Interviewer: How does a nanobody grip a site that mixes greasy side chains, which favor burial, with exposed backbone that needs hydrogen-bond partners? That is the problem posed by this bacterial thioredoxin.

The target sequence is MNVIELTNRTFSKIVAQNALVVVDFWAEWCEPCKSFAKVIEQLAPKYSDVVFGSVDIDREQDLATDFAIRSVPTILILKQQVVVYADSGALTESVLTELIDQAKALDISKLTP

The starting nanobody is EVQLVESGGGLVQPGGSLRLSCTASGMIDNPNTMGWYRQAPGNQRELAATISSDGDTNYADSVKGRFTISRDKNTVYLQMNSLKPEDTAVYYCHLLRYITGSIIEFYWGQGTQVTVSS

Co-folded model of the target and the binder:
Amino acid sequence: MNVIELTNRTFSKIVAQNALVVVDFWAEWCEPCKSFAKVIEQLAPKYSDVVFGSVDIDREQDLATDFAIRSVPTILILKQQVVVYADSGALTESVLTELIDQAKALDISKLTP
Amino acid sequence: EVQLVESGGGLVQPGGSLRLSCTASGMIDNPNTMGWYRQAPGNQRELAATISSDGDTNYADSVKGRFTISRDKNTVYLQMNSLKPEDTAVYYCHLLRYITGSIIEFYWGQGTQVTVSS
């Protein structure tokens, strides 16, 4: 259902307030980004406990810089404010599902200092 | 490291002309698209013109007939004629490089100011 738009102003708060956040970095000139956005829209209703966010890299240039985004589409998965997955490229629904399920099972206390 | 080096901006009277240039330095093989975007104060960055490696051009409606984009390998030029106050903006060079697997690398220049004022 809802993929929320993340901005320079809202990103940190959303990540702090939600245990699991999936972020899609995209741009208007990026055709593969449009196909991937549909995958995310189909998947989001299946995860009421996951926030799906989108970042327009042309509007949110500071966010793109902060995460060193040099290519699109780029996916981040953050659990408890820790980036647990980062890669470029559109994913299939099945791969994204598997990554989200793995992130849900991950015990962050064993990974972070 | 890829860097986009822009030049050619400045102050010009209405009806005047400027020529922007942008050179991509570094190791870039076959950039698919180069072009120019612009951002006026208080506005979002918007397309002005693009040109593909095959020479296909695309122009915003607001600049058609007045701007001409051209390209020599890794250097892109924007000839801006019949300039209007509405053309006042920072002009950013933009480069796209398509990667296998539907991944698009992108690069922006630092921007060059164009001011059209009497």

Designer: Every structure and outcome here reflects a computed picture of the interface, not a measurement. Numbering runs sequentially along each chain, without an antibody scheme. The binder works mainly through its CDR3 loop, which hydrogen-bonds to the backbone of target Arg70 and Val72. Every residue we discuss from 94 to 107 belongs to that loop.

Interviewer: The first design is L96E+I103L+F106H. Leu96 rests on target Trp29, Ile103 on target Ser88 and Gly89, and Phe106 among target Trp29, Ile57 and Ile69 through Val72. What happens?

Designer: It is predicted to diminish binding, and no reliable pose emerges. Added polarity beside Trp29 may be responsible, though the swaps can't be separated.

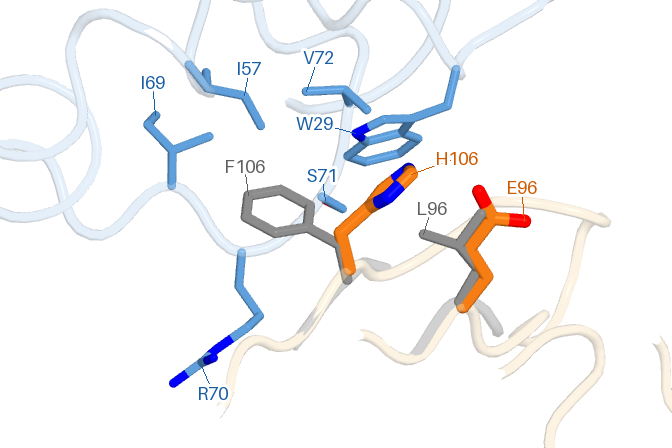
F106H+L96E overlaid on the earlier pose near target Trp29 and Ile57, with old side chains gray, new ones orange and target residues blue. Throughout, dashed lines are the polar contacts of just the one model drawn; the text follows the consensus of the predictions, so the two can differ.

Interviewer: What about S102Y+I104K? Ser102 grazes target Pro32, Val72 and Pro73. Ile104 lies against target Trp29, Cys30 and Pro32, and pairs its backbone with Val72.

Designer: Predicted binding diminishes, and the placement is uncertain. Lysine plausibly pays for bringing a charge into a nonpolar patch.

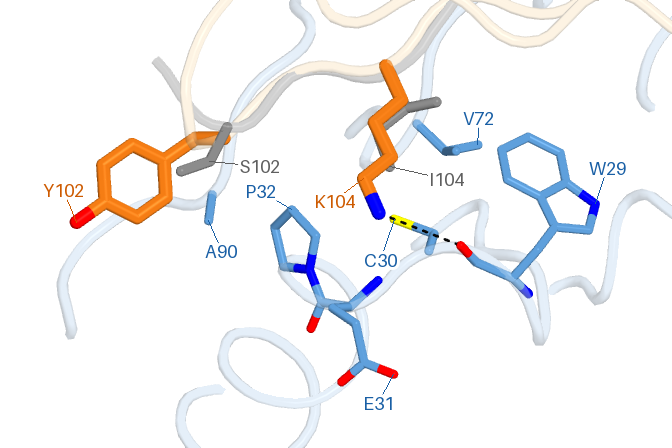
I104K+S102Y with target Trp29, Cys30, Pro32 and Val72.

Interviewer: And L96Y alone, replacing the leucine on target Trp29?

Designer: That is predicted to boost binding, and it becomes the running best. Tyr96 keeps the Trp29 contact, while binder Tyr98 now meets target Pro32. An aromatic ring probably suits the flat indole better than leucine does.

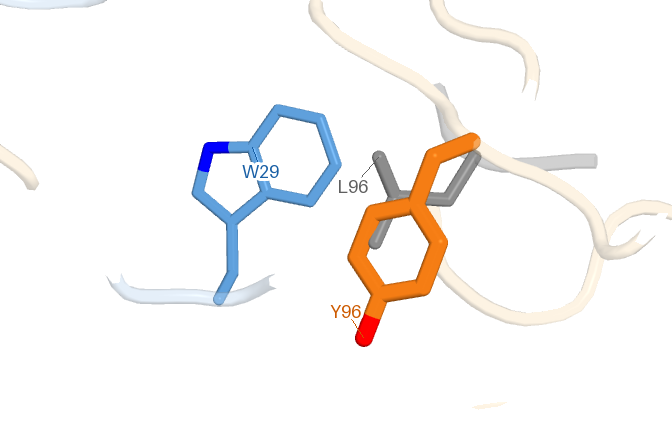
L96Y beside target Trp29.

Interviewer: From there, Y96Q+I104T+F106H changes three residues that all touch target Trp29. How does it fare?

Designer: Modelled binding diminishes sharply, with no dependable pose. Each replacement is smaller and more polar, which likely strips the tryptophan of its nonpolar cover.

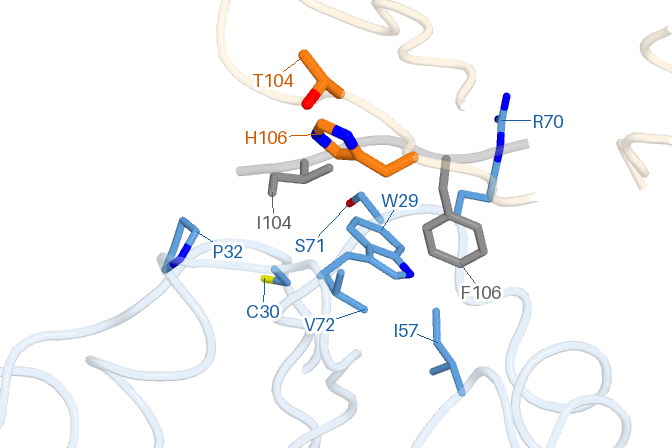
F106H+I104T with target Trp29, Pro32, Ile57 and Val72.

Interviewer: What does S102I do, given the serine's faint contact with target Pro32, Val72 and Pro73?

Designer: Predicted binding is essentially unchanged, so serine stays. Ile102 leans on target Ala90 and forms a backbone hydrogen bond with it, but binder framework Arg45 loses its hydrogen bond to target Gln61. Gain and loss may cancel.

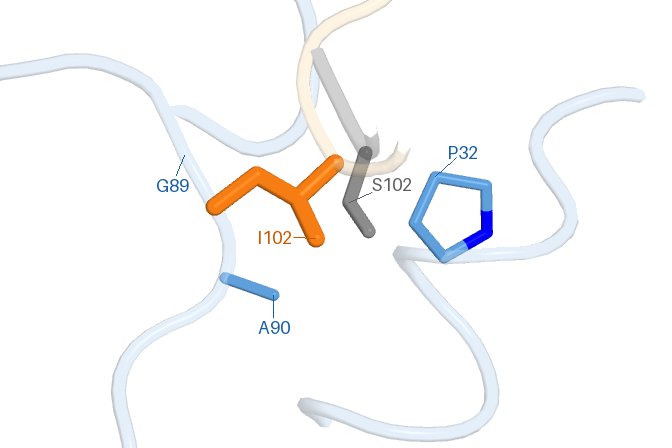
S102I near target Pro32, Gly89 and Ala90.

Interviewer: Take Y96R+E105D. Tyr96 sits on target Trp29, and Glu105 just brushes target Arg70 and Ser71.

Designer: The pair is predicted to diminish binding greatly, leaving no trustworthy pose. Arginine can stack on tryptophan but may replace this ring poorly, and shortening the acid could also matter.

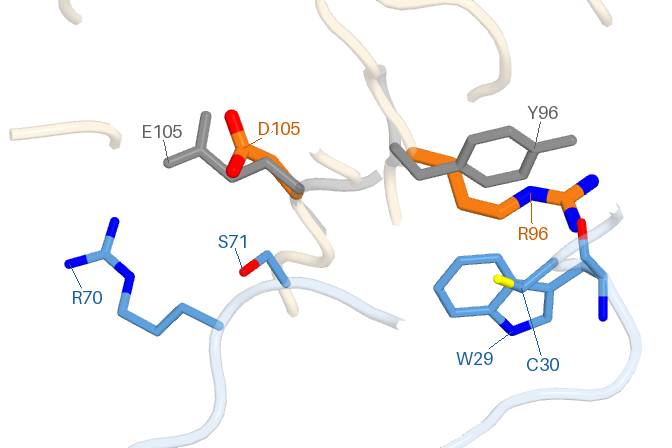
Y96R+E105D overlaid on the earlier pose, with target Trp29, Arg70 and Ser71.

Interviewer: How about H94Y+Y96A+Y107L? His94 and Tyr96 both contact target Trp29, while Tyr107 lies against target Arg70.

Designer: Expected binding is much diminished, and the binder has no clear placement. Alanine removes the ring that helped at 96, a likely cost, though the other swaps may contribute.

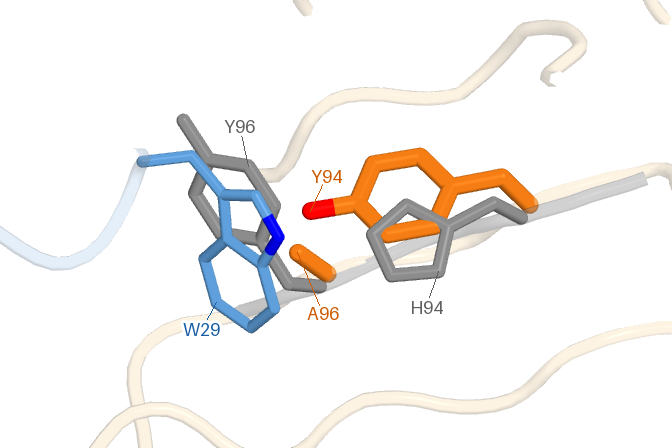
H94Y+Y96A around target Trp29.

Interviewer: S102G+E105W+Y107N replaces the lightly engaged Ser102 and Glu105, plus the tyrosine on target Arg70. What follows?

Designer: It is predicted to diminish binding, and the nanobody sits differently. Trp105 meets target Phe67, Val83 and Ala86, Gly102 skims target Gln81, and Asn107 has no stable partner. The bulky tryptophan may draw the loop toward another greasy patch.

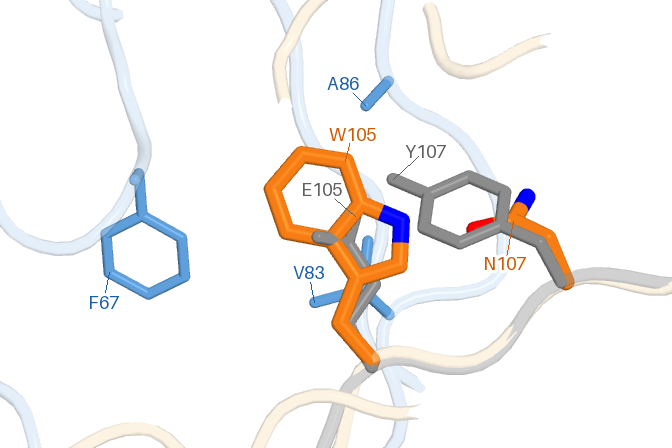
E105W+Y107N with target Phe67, Val83 and Ala86, the old binder overlaid on the new pose.

Interviewer: And F106D+Y107L? Phe106 occupies the hollow by target Trp29, Ile57 and Ile69, with Tyr107 alongside on target Arg70.

Designer: Binding diminishes steeply in the prediction, without a credible pose. Burying aspartate among those nonpolar side chains would probably be expensive.

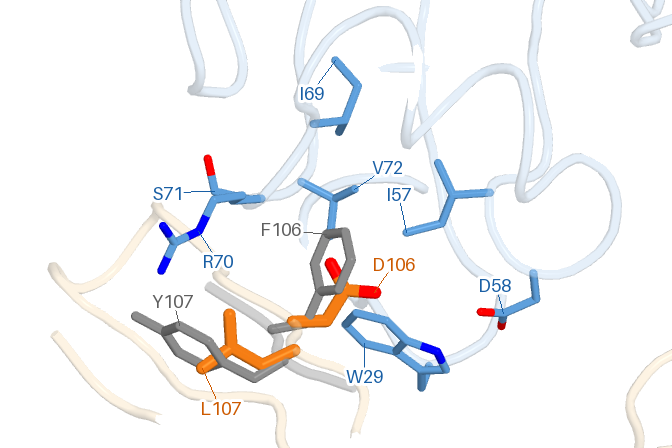
F106D+Y107L overlaid on the earlier pose, with target Trp29, Ile57, Ile69 and Arg70.

Interviewer: Consider I104V+F106H, which alters the isoleucine on target Trp29, Cys30 and Pro32 and the phenylalanine in that hollow.

Designer: This is predicted to diminish binding heavily, and the pose is unresolved. Histidine is aromatic but smaller and more polar than phenylalanine, so I suspect a poor fit, although this design doesn't isolate it.

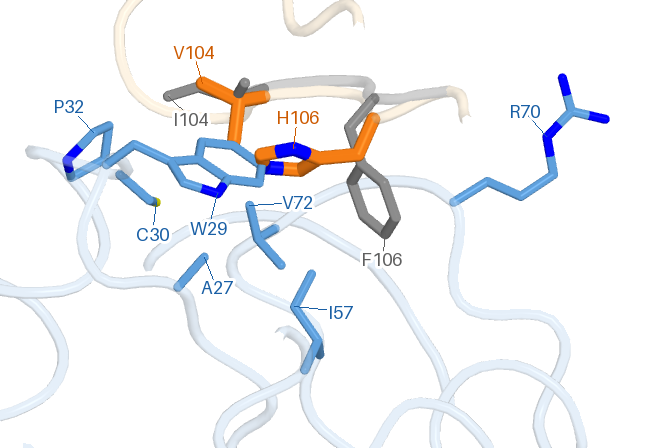
F106H+I104V overlaid on the earlier pose, with target Trp29, Cys30, Pro32 and Ile57.

Interviewer: What of Y96L+Y107N, exchanging the tyrosines on target Trp29 and Arg70?

Designer: Computed binding diminishes. Leu96 still reaches Trp29, joined by binder framework Tyr37, but Tyr98 loses target Pro32 and Asn107 makes no lasting contact. This mirrors L96Y, suggesting that Tyr96 helps position Tyr98.

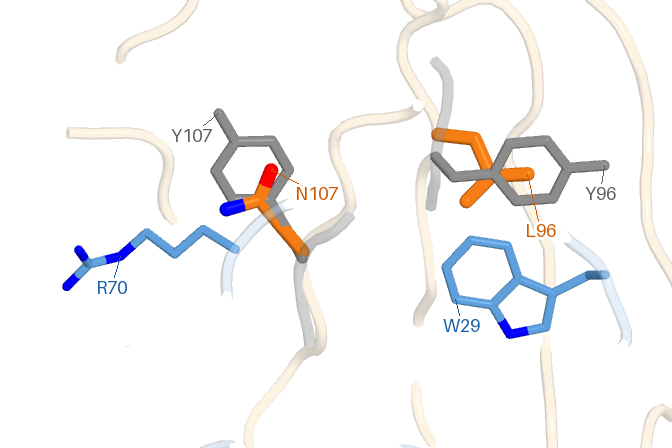
Y96L+Y107N with target Trp29 and Arg70.

Interviewer: Next is H94F+I103S+F106T. His94 touches target Trp29, Ile103 covers target Ser88 and Gly89, and Phe106 fills the hollow.

Designer: Together they are predicted to diminish binding severely, and no convincing pose remains. Serine and threonine probably leave too much space unfilled.

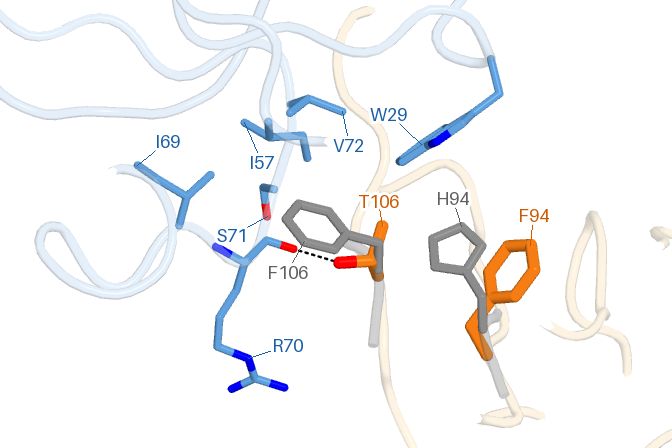
F106T+H94F with target Trp29, Ile57 and Ile69.

Interviewer: What does H94V do by itself, at that contact with target Trp29?

Designer: It greatly diminishes predicted binding and leaves the placement in doubt. As a single swap, it shows that position 94 matters. Short, branched valine may fail to reach the tryptophan, or may distort the base of the loop.

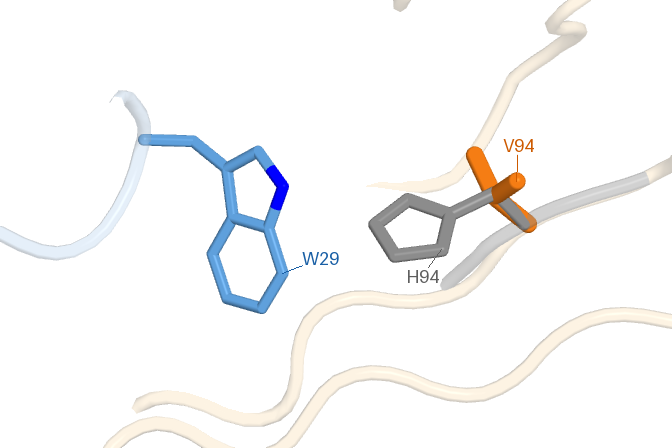
H94V overlaid on the earlier pose beside target Trp29.

Interviewer: And E105A, where the glutamate only skims target Arg70 and Ser71?

Designer: Alanine is predicted to diminish binding drastically, with no firm pose. Such slight contacts don't explain that. The glutamate might offer longer-range attraction to Arg70 or support the loop's shape.

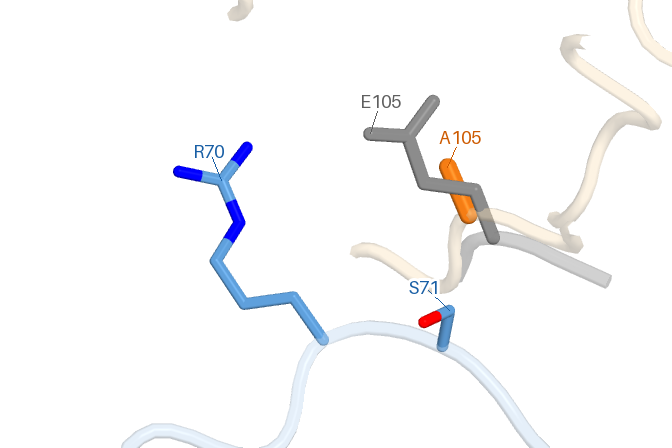
E105A overlaid on the earlier pose near target Arg70 and Ser71.

Interviewer: E105W+F106D changes that same glutamate and the ring between target Trp29 and Ile69. What is the result?

Designer: Modelled binding is strongly diminished, and no settled arrangement appears. The design gives up a seemingly important glutamate and offers the hollow a charge. Either could be enough.

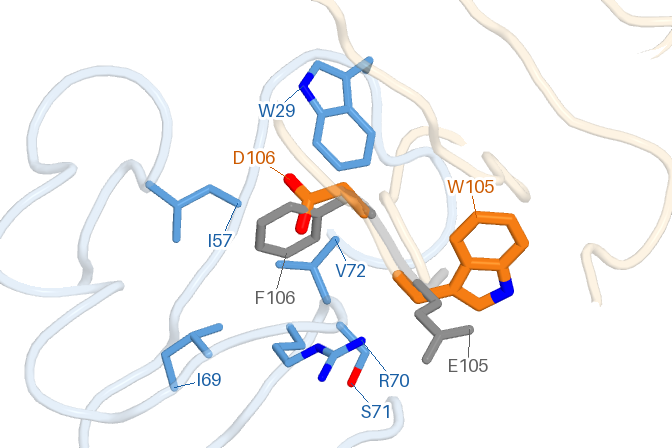
F106D+E105W overlaid on the earlier pose, with target Trp29, Ile69, Arg70 and Ser71.

Interviewer: How does Y96Q+E105A+F106H fare? The old residues respectively lie on target Trp29, graze target Arg70 and Ser71, and fill the hollow.

Designer: It is predicted to diminish binding by a wide margin, again without a reliable pose. E105A does that alone, so this says little about the other two.

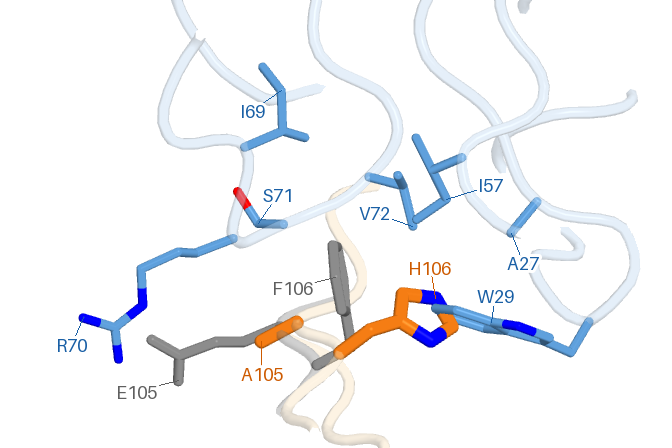
F106H+E105A overlaid on the earlier pose, with target Trp29, Ile57 and Arg70.

Interviewer: Then G101D+F106Y? Gly101 has no regular target contact, while Phe106 sits in the hollow and pairs its backbone with target Arg70.

Designer: This is predicted to boost binding greatly, and both swaps join the running best. Tyr106 keeps the phenylalanine's contacts and adds a hydrogen bond to the backbone of target Ile69. Asp101 merely brushes target Pro32. A full-sized ring with a satisfied hydroxyl is the likelier explanation, but neither swap appears alone.

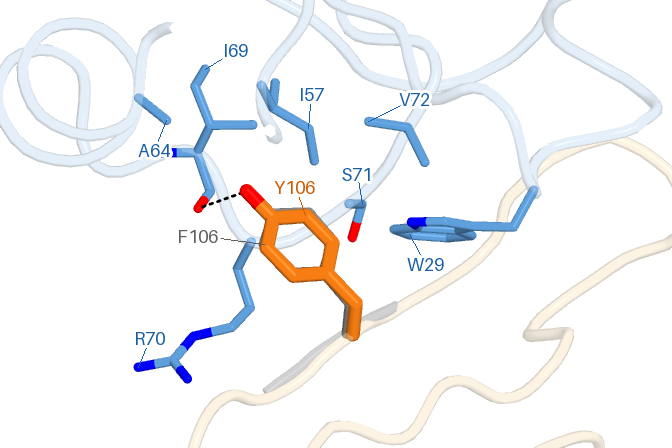
F106Y among target Trp29, Ile57, Ile69 and Arg70.

Interviewer: On that background comes Y98S+Y107G. Tyr98 rests on target Pro32, and Tyr107 now only grazes target Arg70.

Designer: Predicted binding diminishes sharply, and the pose becomes uncertain. Serine probably forfeits the ring's contact with proline, while glycine may loosen the loop.

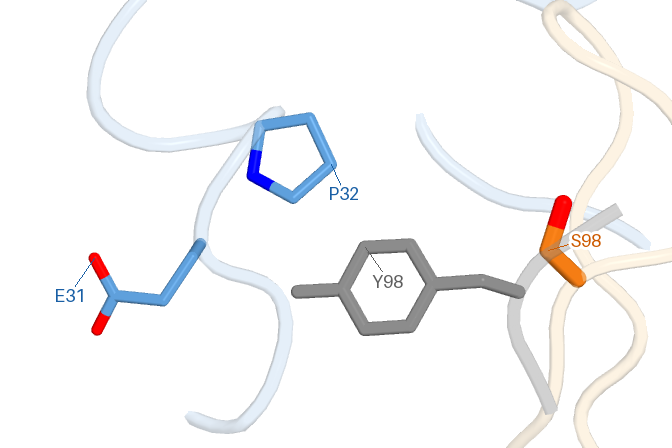
Y98S overlaid on the earlier pose near target Glu31 and Pro32.

Interviewer: What about I103Y+I104V+Y107E? Ile103 lies on target Ser88 and Gly89, Ile104 on target Trp29, Cys30 and Pro32, and Tyr107 lightly on target Arg70.

Designer: The combination is predicted to boost binding and becomes the running best. Tyr103 keeps both contacts and adds target Ser71, while Ser102 gains target Gly89. Val104 retains only Cys30 and the backbone bond to target Val72, and Glu107 scarcely meets Arg70. Broader coverage at 103 may outweigh the smaller side chain at 104, though the credit can't be divided.

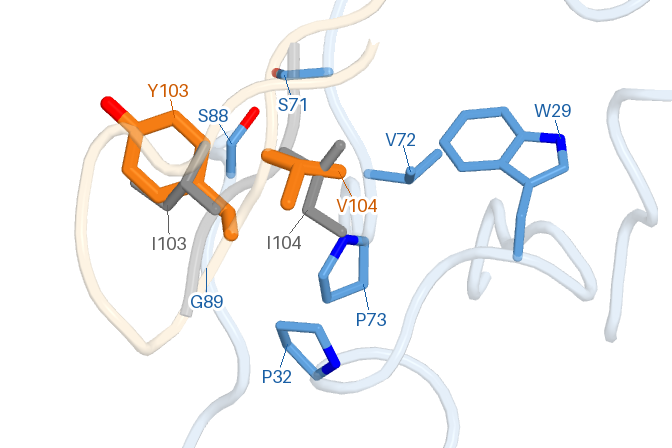
I104V+I103Y with target Trp29, Ser71, Val72, Ser88 and Gly89.

Interviewer: Which design is best overall?

Designer: That one, carrying L96Y+G101D+I103Y+I104V+F106Y+Y107E. Its modelled interface is confident, and the swaps are predicted to boost binding greatly over the start.

Its sequence is EVQLVESGGGLVQPGGSLRLSCTASGMIDNPNTMGWYRQAPGNQRELAATISSDGDTNYADSVKGRFTISRDKNTVYLQMNSLKPEDTAVYYCHLYRYITDSYVEYEWGQGTQVTVSS

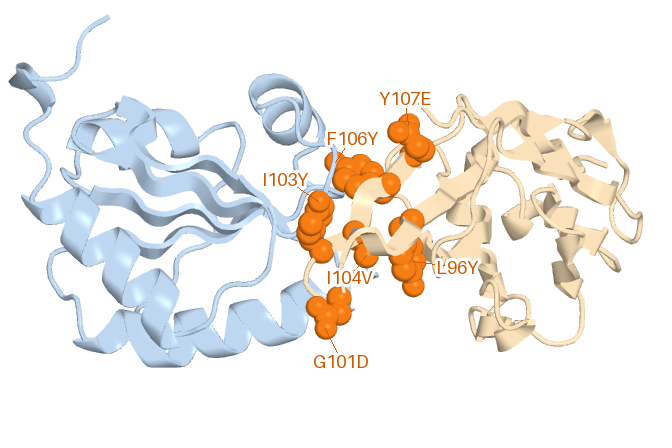
The whole final complex, with the target pale blue, the binder pale orange and side chains that differ from the start as orange spheres.

Interviewer: So what does this target want from a binder?

Designer: The predictions favor a loop that pairs its backbone with the target's, through binder positions 102, 104 and 106 to target Ala90, Val72 and Arg70. Around those bonds they favor rings: His94 and Tyr96 on target Trp29, Tyr98 on target Pro32, and Tyr103 by target Ser88 and Gly89. Position 106 suits a large aromatic, with tyrosine also bonding to the backbone of target Ile69. Position 104 suits isoleucine or valine, and 102 accepts serine or isoleucine.

They disfavor valine at 94 and the loss of Glu105, however slight its contacts look. On evidence from combined swaps, they also argue against histidine, threonine or aspartate at 106, charged or small side chains at 96, and polar ones at 104.